# A nanobody against a Bacillaceae CBS domain protein

The target is a CBS domain-containing protein from Bacillaceae. Its site is largely helical, with a hydrophobic patch bordered by charged side chains and loops.

Target sequence: MEIKIRDIMTHNVECCEPTASITELAKKMRDSNVGSIPICENGTLQGIVSDRDIVTRCLAENQMDAKASDIMSADIVSGHPDMSAEEAGQLMAEHQIRRLPILENERIAGIVALGDLSIEKDTDEKAGEALSEISKSA

Starting nanobody: QVQLQESGGGLVQPGGSLRLSCAASGSDLRILINGWYRQVPGKERELVATILRDGDTLFADSARGRFTISRGNAKNTVYLQMNNLKPEDTAVYYCWSFEFADNAGVTWGQGTQVTVSS

Predicted starting complex, target first:
């Protein structure tokens, strides 16, 4: 029986509203020790803001009054609860992400971090390869 | 709260190299976004290089391929290695850390002058 994302994902997802300030986003990333924050409205995932987005869209452009909705990624990469850990790891490696939001019925149901996949014990080489590839890329 | 101290600036001829250092105290650089701005008098500052908490790096187009940024976590220090320097790289270089929100969301060092001239 392969391991399903629903069994290892974090169900209490820390989201910010689309109106969140860059300050609020940065503080949440620091306090939660994460590199990205899902942007949600009424349980519906609207986008993702990463620390890379803050640097490239706020700091580089000297636009510190931007809101989450102004800088969030339009191309949302998400998984579903019935994905295997291997499938999720592959998807995260392909898109160079360390946290994957999980949607069910178009609503956010959880989030999986790349470390969560490693904790479920290496079940095959592909999961280990995905973690290695993300750690190497800049 | 984090405090930053730059060093390593100076005068260098075109094509030369310099390594800037930014020592941090009061906070662990591993939990922050860190980087370097540069400021030419009378112009807007330019974000030159950034190192994210996970070690990923970002560079301005003017610096890509010539500059590298790294973090010495044991020494709580950020480094900017600048190679193949050009006169247009002449500026005051500021280390920065993105930790605090108010009044810019950024903590700055005092700056170190880099001058590239023949």
């Amino acid at each position: 029986m392969e391991i399903k994302i629903r069994d290892i994902m974090t169900h209490n997802v820390e989201c910010c509203e689309p109106t969140a300030s860059i300050t609020e986003l940065a503080k949440k990333m620091r306090d939660s020790n994460v590199g990205s924050i899902p942007i949600c409205e009424n349980g519906t995932l609207q986008g993702i803001v990463s620390d890379r987005d803050i640097v490239t869209r706020c700091l580089a452009e000297n636009q510190m009054d931007a809101k989450a909705s102004d800088i969030m990624s339009a191309d949302i990469v998400s998984g579903h609860p019935d994905m295997s850990a291997e499938e999720a790891g592959q998807l995260m490696a392909e898109h160079q992400i360390r946290r994957l939001p999980i949607l069910e019925n178009e609503r956010i149901a959880g989030i999986v971090a790349l470390g969560d996949l490693s904790i479920e014990k290496d079940t095959d080489e592909k999961a280990g390869e995905a973690l290695s590839e993300i750690s190497k890329s800049a | 709260q984090v405090q930053l101290q730059e060093s390593g600036g100076g005068l260098v001829q075109p094509g030369g190299s310099l390594r800037l250092s930014c020592a941090a105290s009061g906070s662990d650089l591993r939990i922050l976004i860190n980087g370097w701005y540069r400021q030419v008098p009378g112009k807007e500052r330019e974000l030159v290089a950034t190192i994210l908490r996970d070690g990923d790096t970002l560079f301005a187009d003017s610096a890509r391929g010539r500059f590298t940024i790294s973090r010495g976590n044991a020494k709580n220090t950020v480094y900017l290695q600048m190679n193949n320097l050009k006169p247009e790289d002449t500026a005051v270089y500021y280390c920065w850390s993105f930790e605090f929100a108010d009044n810019a969301g950024v903590t700055w060092g005092q700056g170190t002058q880099v001058t590239v001239s023949s």

Numbering runs sequentially along each chain rather than following an antibody scheme, and all edits are to the nanobody. Structures and binding outcomes alike are computational estimates, and none has been measured.

## CDR1 and the CDR3 aromatics

The first variant changes Ile31 to Asn in CDR1 and is predicted to bind more tightly. Both side chains only graze target Arg30, but binder Asp102 now forms a salt bridge with that arginine, so the benefit may be indirect. This becomes the working design.

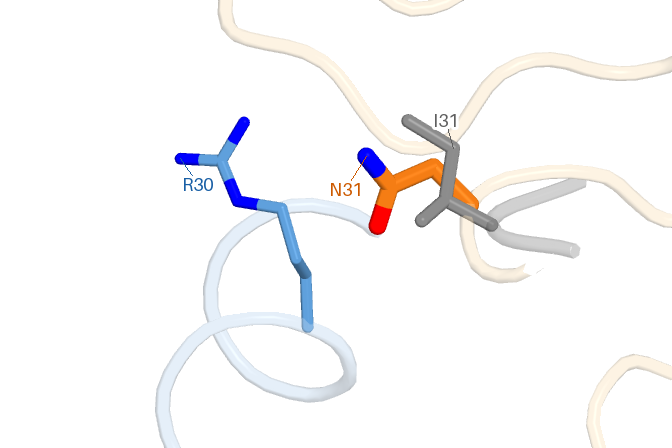
Ile31 to Asn beside target Arg30, with the old binder overlaid on the new pose (old side chain gray, new orange, target residues blue). In every panel, a dashed line is a polar contact in that particular model; only those that persist from model to model count as bonds in the text.

Leu29 to Phe with Phe98 to Tyr gives a predicted gain, and both are kept. Position 29 makes no lasting target contact either way. Tyr98 retains target Ala26, Leu59 and Met64 but gives up Ile22 and Ile54, while binder Asn31 and Arg53 settle against target Arg30 and Met29, respectively. Neither edit can be credited alone.

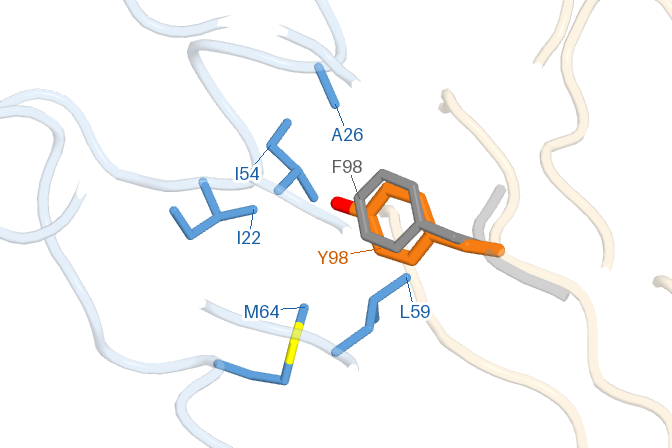
Phe98 to Tyr among target Ile22, Ala26, Ile54, Leu59 and Met64.

With Leu52 to Phe, Phe100 to His and Asp102 to Leu, predicted binding is reduced. Phe100 lies against target Ala26, Met29 and Arg30, hydrogen bonding to the last through its backbone; histidine holds none of this. Leu102 trades the salt bridge for target Ile22, Thr23 and Ala26, and Phe52 adds target Val55, apparently too little compensation.

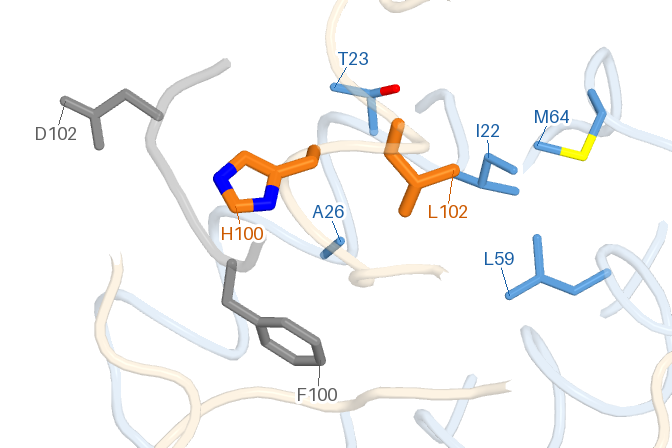
Asp102 to Leu and Phe100 to His, overlaid near target Ile22, Thr23 and Ala26.

Combining Asp54 to Thr, Phe100 to Gly and Ala101 to Ser brings a large predicted loss. The variant cannot be placed reliably on the target. Removing both the Phe100 ring and the charge that pairs Asp54 with target Arg98 is a plausible cause.

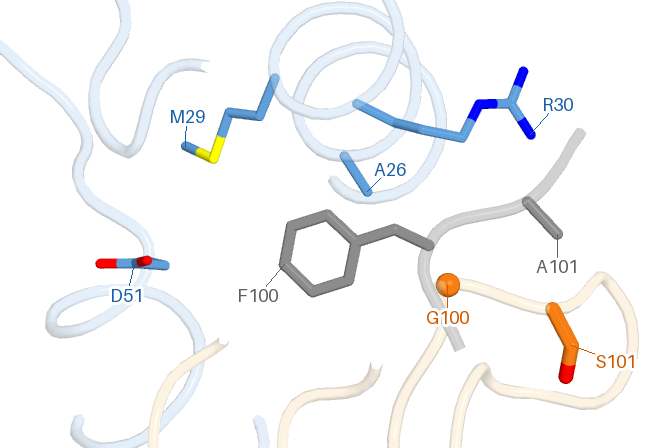
Phe100 to Gly and Ala101 to Ser, laid on the earlier pose near target Ala26, Met29 and Arg30.

A variant carrying Asp28 to Ile, Phe29 to Leu and Tyr98 to Phe underperforms in silico. Phe98 recovers target Ile22 and Ile54, but binder Asn31 and Arg53 lose the packing they had acquired. Positions 28 and 29 have no persistent target contacts, so any effect of theirs is presumably through the shape of CDR1.

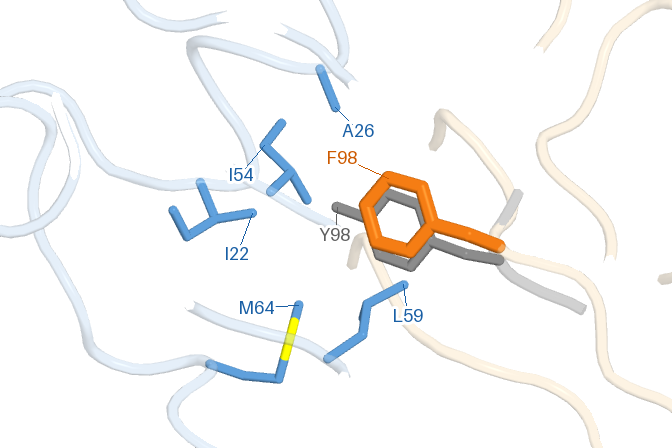
Tyr98 to Phe among target Ile22, Ala26, Ile54, Leu59 and Met64.

## The target's Val55 helix and nearby residues

Predicted binding is improved by Leu58 to Met, Trp96 to Asp and Ala101 to Ser, and all three are carried forward. Met58 covers target Arg52 and Val55 as leucine does, and position 101 stays peripheral. Asp96 gives up tryptophan's contact with target Leu59, while binder Tyr37, Asp102 and Val106 reach target Ala60, Lys27 and Met64, respectively. Removing the bulky indole may let the surfaces settle differently.

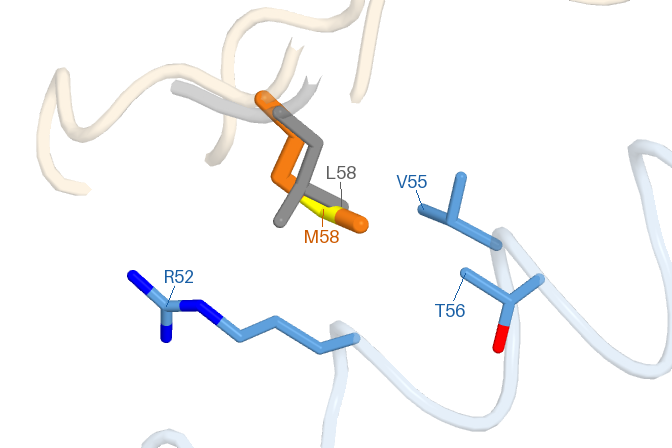
Leu58 to Met beside target Arg52, Val55 and Thr56.

Tyr98 to Met, Phe100 to Ile and Asp102 to Glu together sharply reduce predicted binding. The nanobody shifts: Met98 picks up target Ile54 but loses Met64, Ile100 disengages, and Glu102 lacks the aspartate's salt bridges to target Lys27 and Arg30. Conserving hydrophobicity and charge seems insufficient when the shapes change.

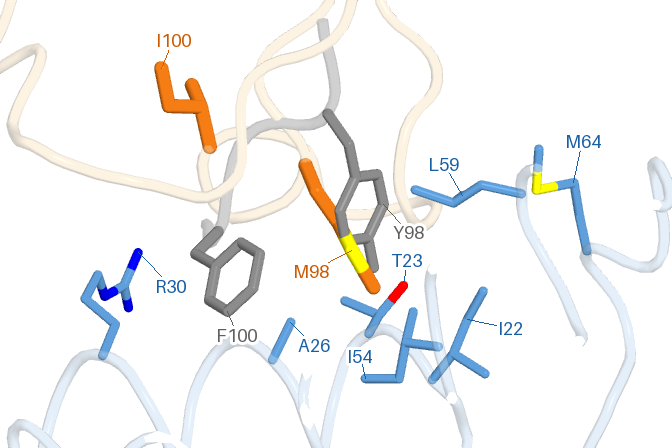
Tyr98 to Met and Phe100 to Ile near target Ala26, Arg30, Ile54, Leu59 and Met64.

## CDR2 and the charged rim

The variant with Leu52 to Tyr, Asp56 to Thr and Ser101 to Tyr is predicted to bind far more weakly. No trustworthy complex emerges. In the working design, Leu52 rests against target Asp51 and Arg52, while Asp56 forms salt bridges with target Arg52 and Arg98 that neutral threonine cannot make.

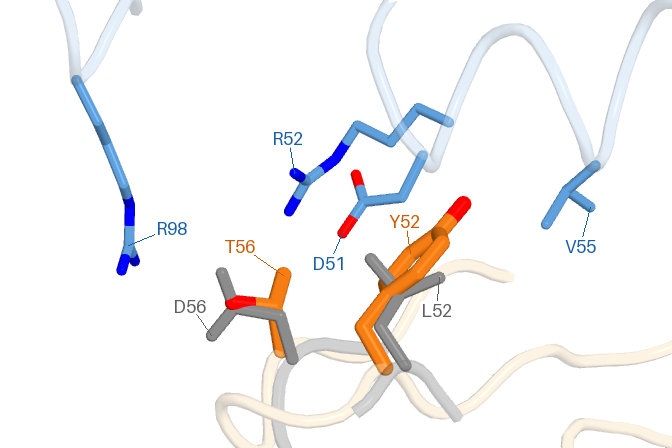
Leu52 to Tyr and Asp56 to Thr, laid on the earlier pose near target Asp51, Arg52 and Arg98.

Asn31 to Asp, again with Asp56 to Thr and Ser101 to Tyr, produces a large predicted loss. The binding mode is again uncertain, although an acid might be expected to suit target Arg30. Suspicion falls on the shared edits, but lost charge at 56 cannot be separated from added bulk at 101.

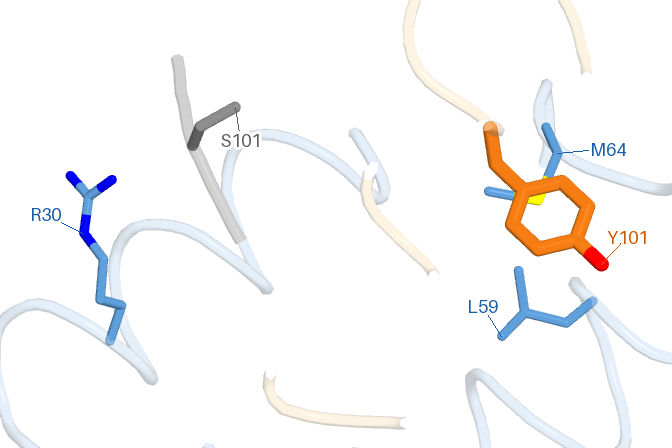
Ser101 to Tyr, laid on the earlier pose with target Arg30, Leu59 and Met64.

Arg53 to Ala, on its own, greatly reduces predicted binding. The arginine hydrogen bonds to the backbone of target Val34; alanine has neither the reach nor the donor groups, and no convincing pose remains. This points to Arg53 as an anchor.

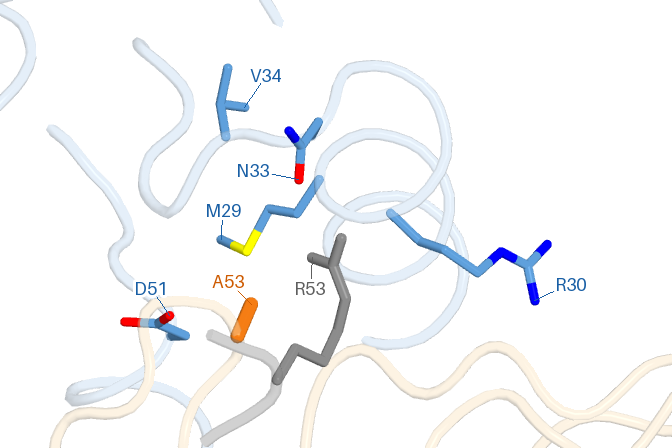
Arg53 to Ala near target Met29, Arg30, Asn33, Val34 and Asp51.

Reverting Met58 to Leu and Ser101 to Ala leaves predicted binding essentially unchanged, and the working design stands. Either residue at 58 covers target Arg52 and Val55, and either at 101 only skims the surface. By inference, Trp96 to Asp accounts for the earlier gain.

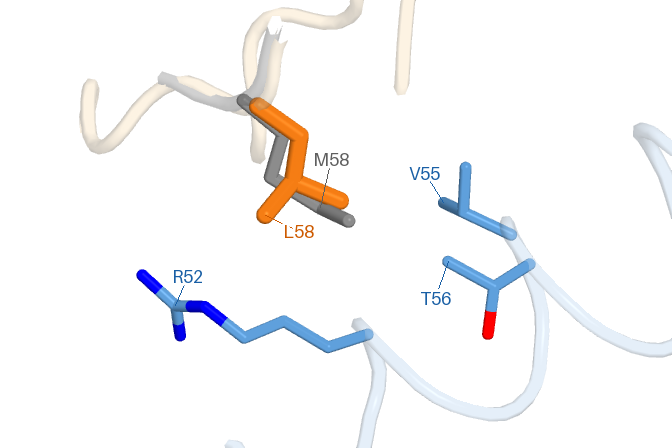
Met58 to Leu beside target Arg52, Val55 and Thr56.

## Around the hydrophobic patch

A large predicted loss follows Asn31 to Lys, Ile33 to Thr and Ala104 to Val. Lys31 leaves target Arg30, possibly through charge repulsion, and polar Thr33 only brushes target Val55, where isoleucine sits snugly. Val104 extends from target Thr23 to Ile22 and Met64, but the pose moves and binder Asp56 loses its salt bridge to target Arg98.

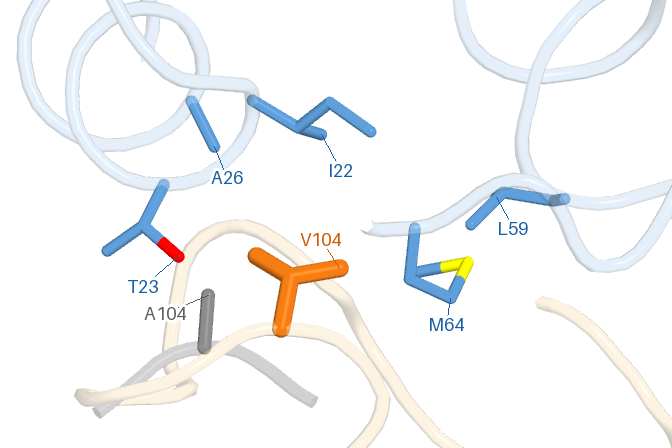
Ala104 to Val near target Ile22, Thr23 and Met64.

Leu52 to Lys paired with Phe100 to Met fares far worse in silico. The model finds no dependable placement. Lysine would put positive charge beside target Arg52, and methionine lacks the flat ring that covers target Ala26 and Met29; either could contribute.

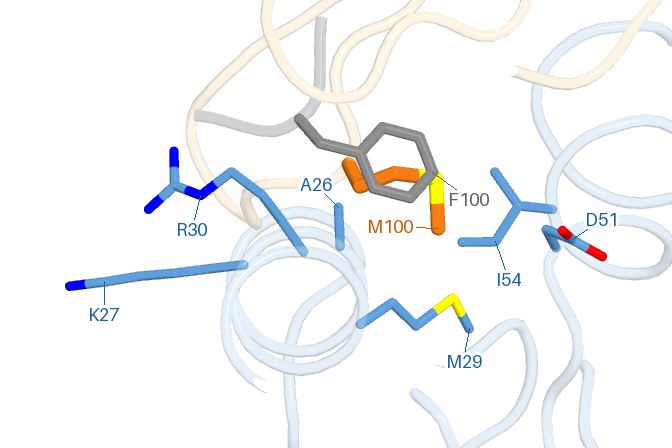
Phe100 to Met, laid on the earlier pose near target Ala26, Met29 and Arg30.

With Asp28 to Ile, Leu32 to Ser and Tyr98 to Phe, the nanobody is predicted to bind more tightly, and this becomes the working design. Phe98 regains target Ile22 and Ile54, and binder Val106 reaches target Leu59, though Asp102 releases target Lys27. Neither CDR1 position engages the target. The edits at 28 and 98 also appeared in a losing variant, so context seems to matter, perhaps the retained Phe29 or the new Ser32.

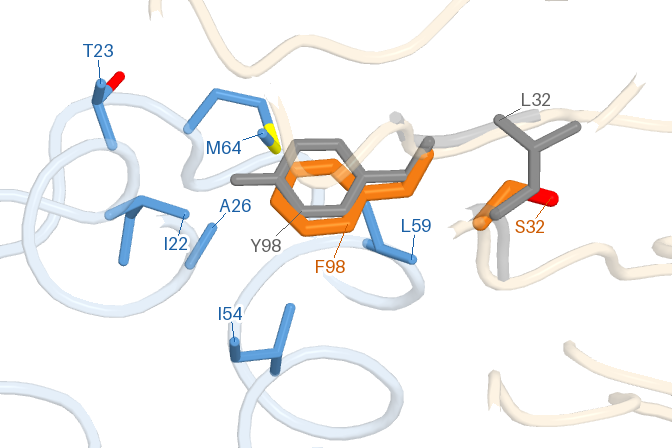
Tyr98 to Phe and Leu32 to Ser, with target Ile22, Ala26, Ile54, Leu59 and Met64.

Changing Phe98 to Ile and Asp102 to Trp weakens predicted binding severely. Where phenylalanine spans the hydrophobic patch, the shorter, branched isoleucine just grazes target Ile54. Tryptophan cannot maintain the salt bridge to target Arg30, and binder Phe100 loses its backbone hydrogen bond to that residue.

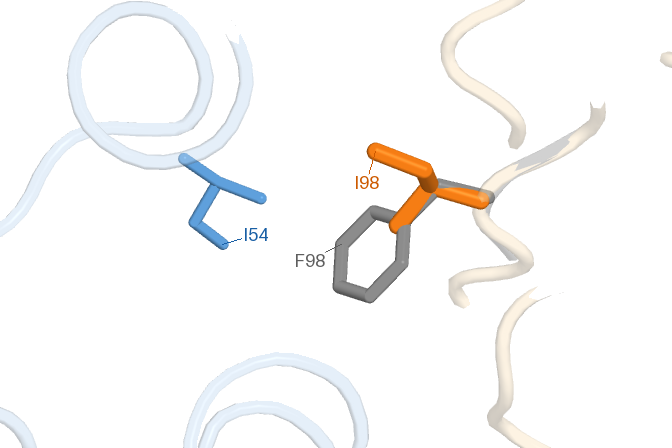
Phe98 to Ile beside target Ile54, with the old binder overlaid on the new pose.

Ile33 to Val with Thr57 to Ile makes no clear difference to predicted binding and is not kept. Valine loosens the contact with target Asp51 and Val55, and position 57 loses only glancing contacts. Binder Arg53 gains packing against target Met29, which may compensate.

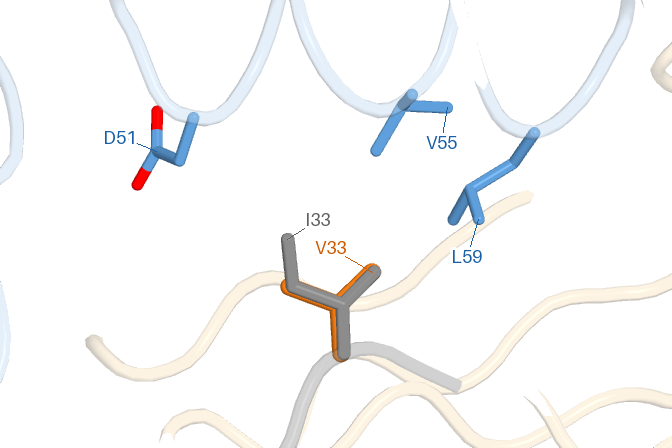
Ile33 to Val near target Asp51, Val55 and Leu59.

## The edges of the site

For Met58 to Trp with Ser101 to Asn, the result is a predicted loss. The indole keeps target Val55 but exchanges Arg52 for Thr56 and Ala60, while position 101 remains marginal. Framework contacts rearrange and binder Arg53 loses its hydrogen bond to the target Met29 backbone, suggesting that the bulk disturbs the fit.

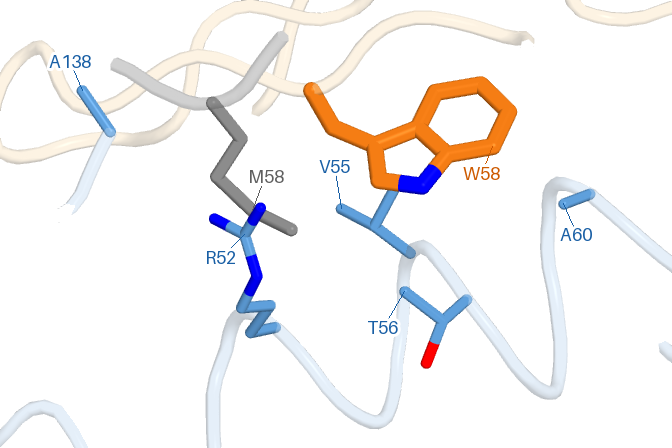
Met58 to Trp near target Arg52, Val55, Thr56 and Ala60.

Asp54 to Tyr, Thr57 to Tyr and Asp102 to Trp yield a variant that underperforms in silico. The salt bridges from 54 to target Arg98 and from 102 to target Arg30 disappear. Tyr54 hydrogen bonds to target Asn33, perhaps softening the loss, while the other new rings make only slight contact.

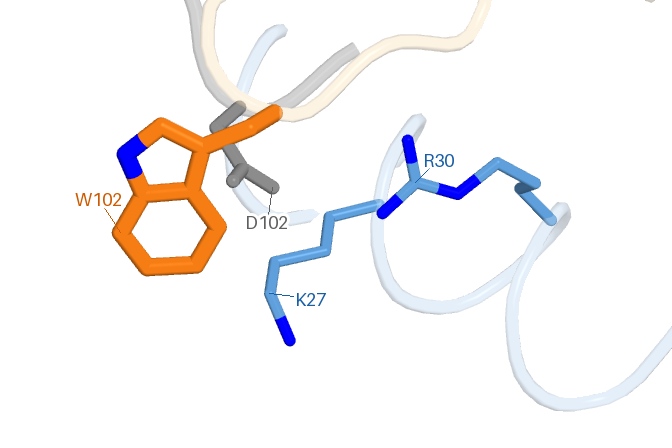
Asp102 to Trp beside target Lys27 and Arg30.

## What the target wants

The best design overall is predicted to bind far more tightly than the start, with a confidently modelled interface. It carries Ile28, Phe29, Asn31, Ser32, Met58, Asp96 and Ser101, with Phe98 restored.

Final nanobody: QVQLQESGGGLVQPGGSLRLSCAASGSIFRNSINGWYRQVPGKERELVATILRDGDTMFADSARGRFTISRGNAKNTVYLQMNNLKPEDTAVYYCDSFEFSDNAGVTWGQGTQVTVSS

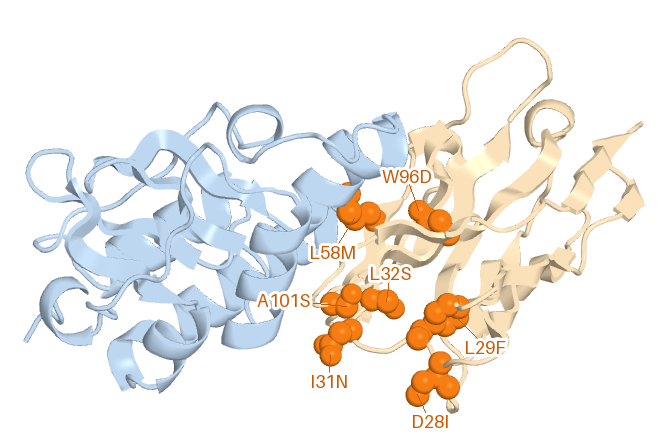
The final complex, with the target pale blue, the binder pale orange and side chains that differ from the start as orange spheres.

The predictions favor aromatic CDR3 residues against the hydrophobic patch: Phe or Tyr at 98 near target Ala26, Leu59 and Met64, and Phe100 over target Ala26 and Met29. They favor Arg53, the best-isolated requirement, for hydrogen bonding to the target backbone, and aspartates at 54, 56 and 102 facing target Arg98, Arg52 and Arg30. Medium-sized hydrophobic residues suit 33, 52 and 58 along the target's Asp51 to Val55 stretch. Asn is preferred to Ile at 31 and, by inference, Asp to Trp at 96.

The changes to avoid are truncating Arg53, removing the rings at 98 or 100, neutralizing those aspartates, placing lysine near the target's arginines and adding bulk at 52, 58 or 101. Except for Arg53, these cautions rest on combined edits, so each individual contribution remains uncertain.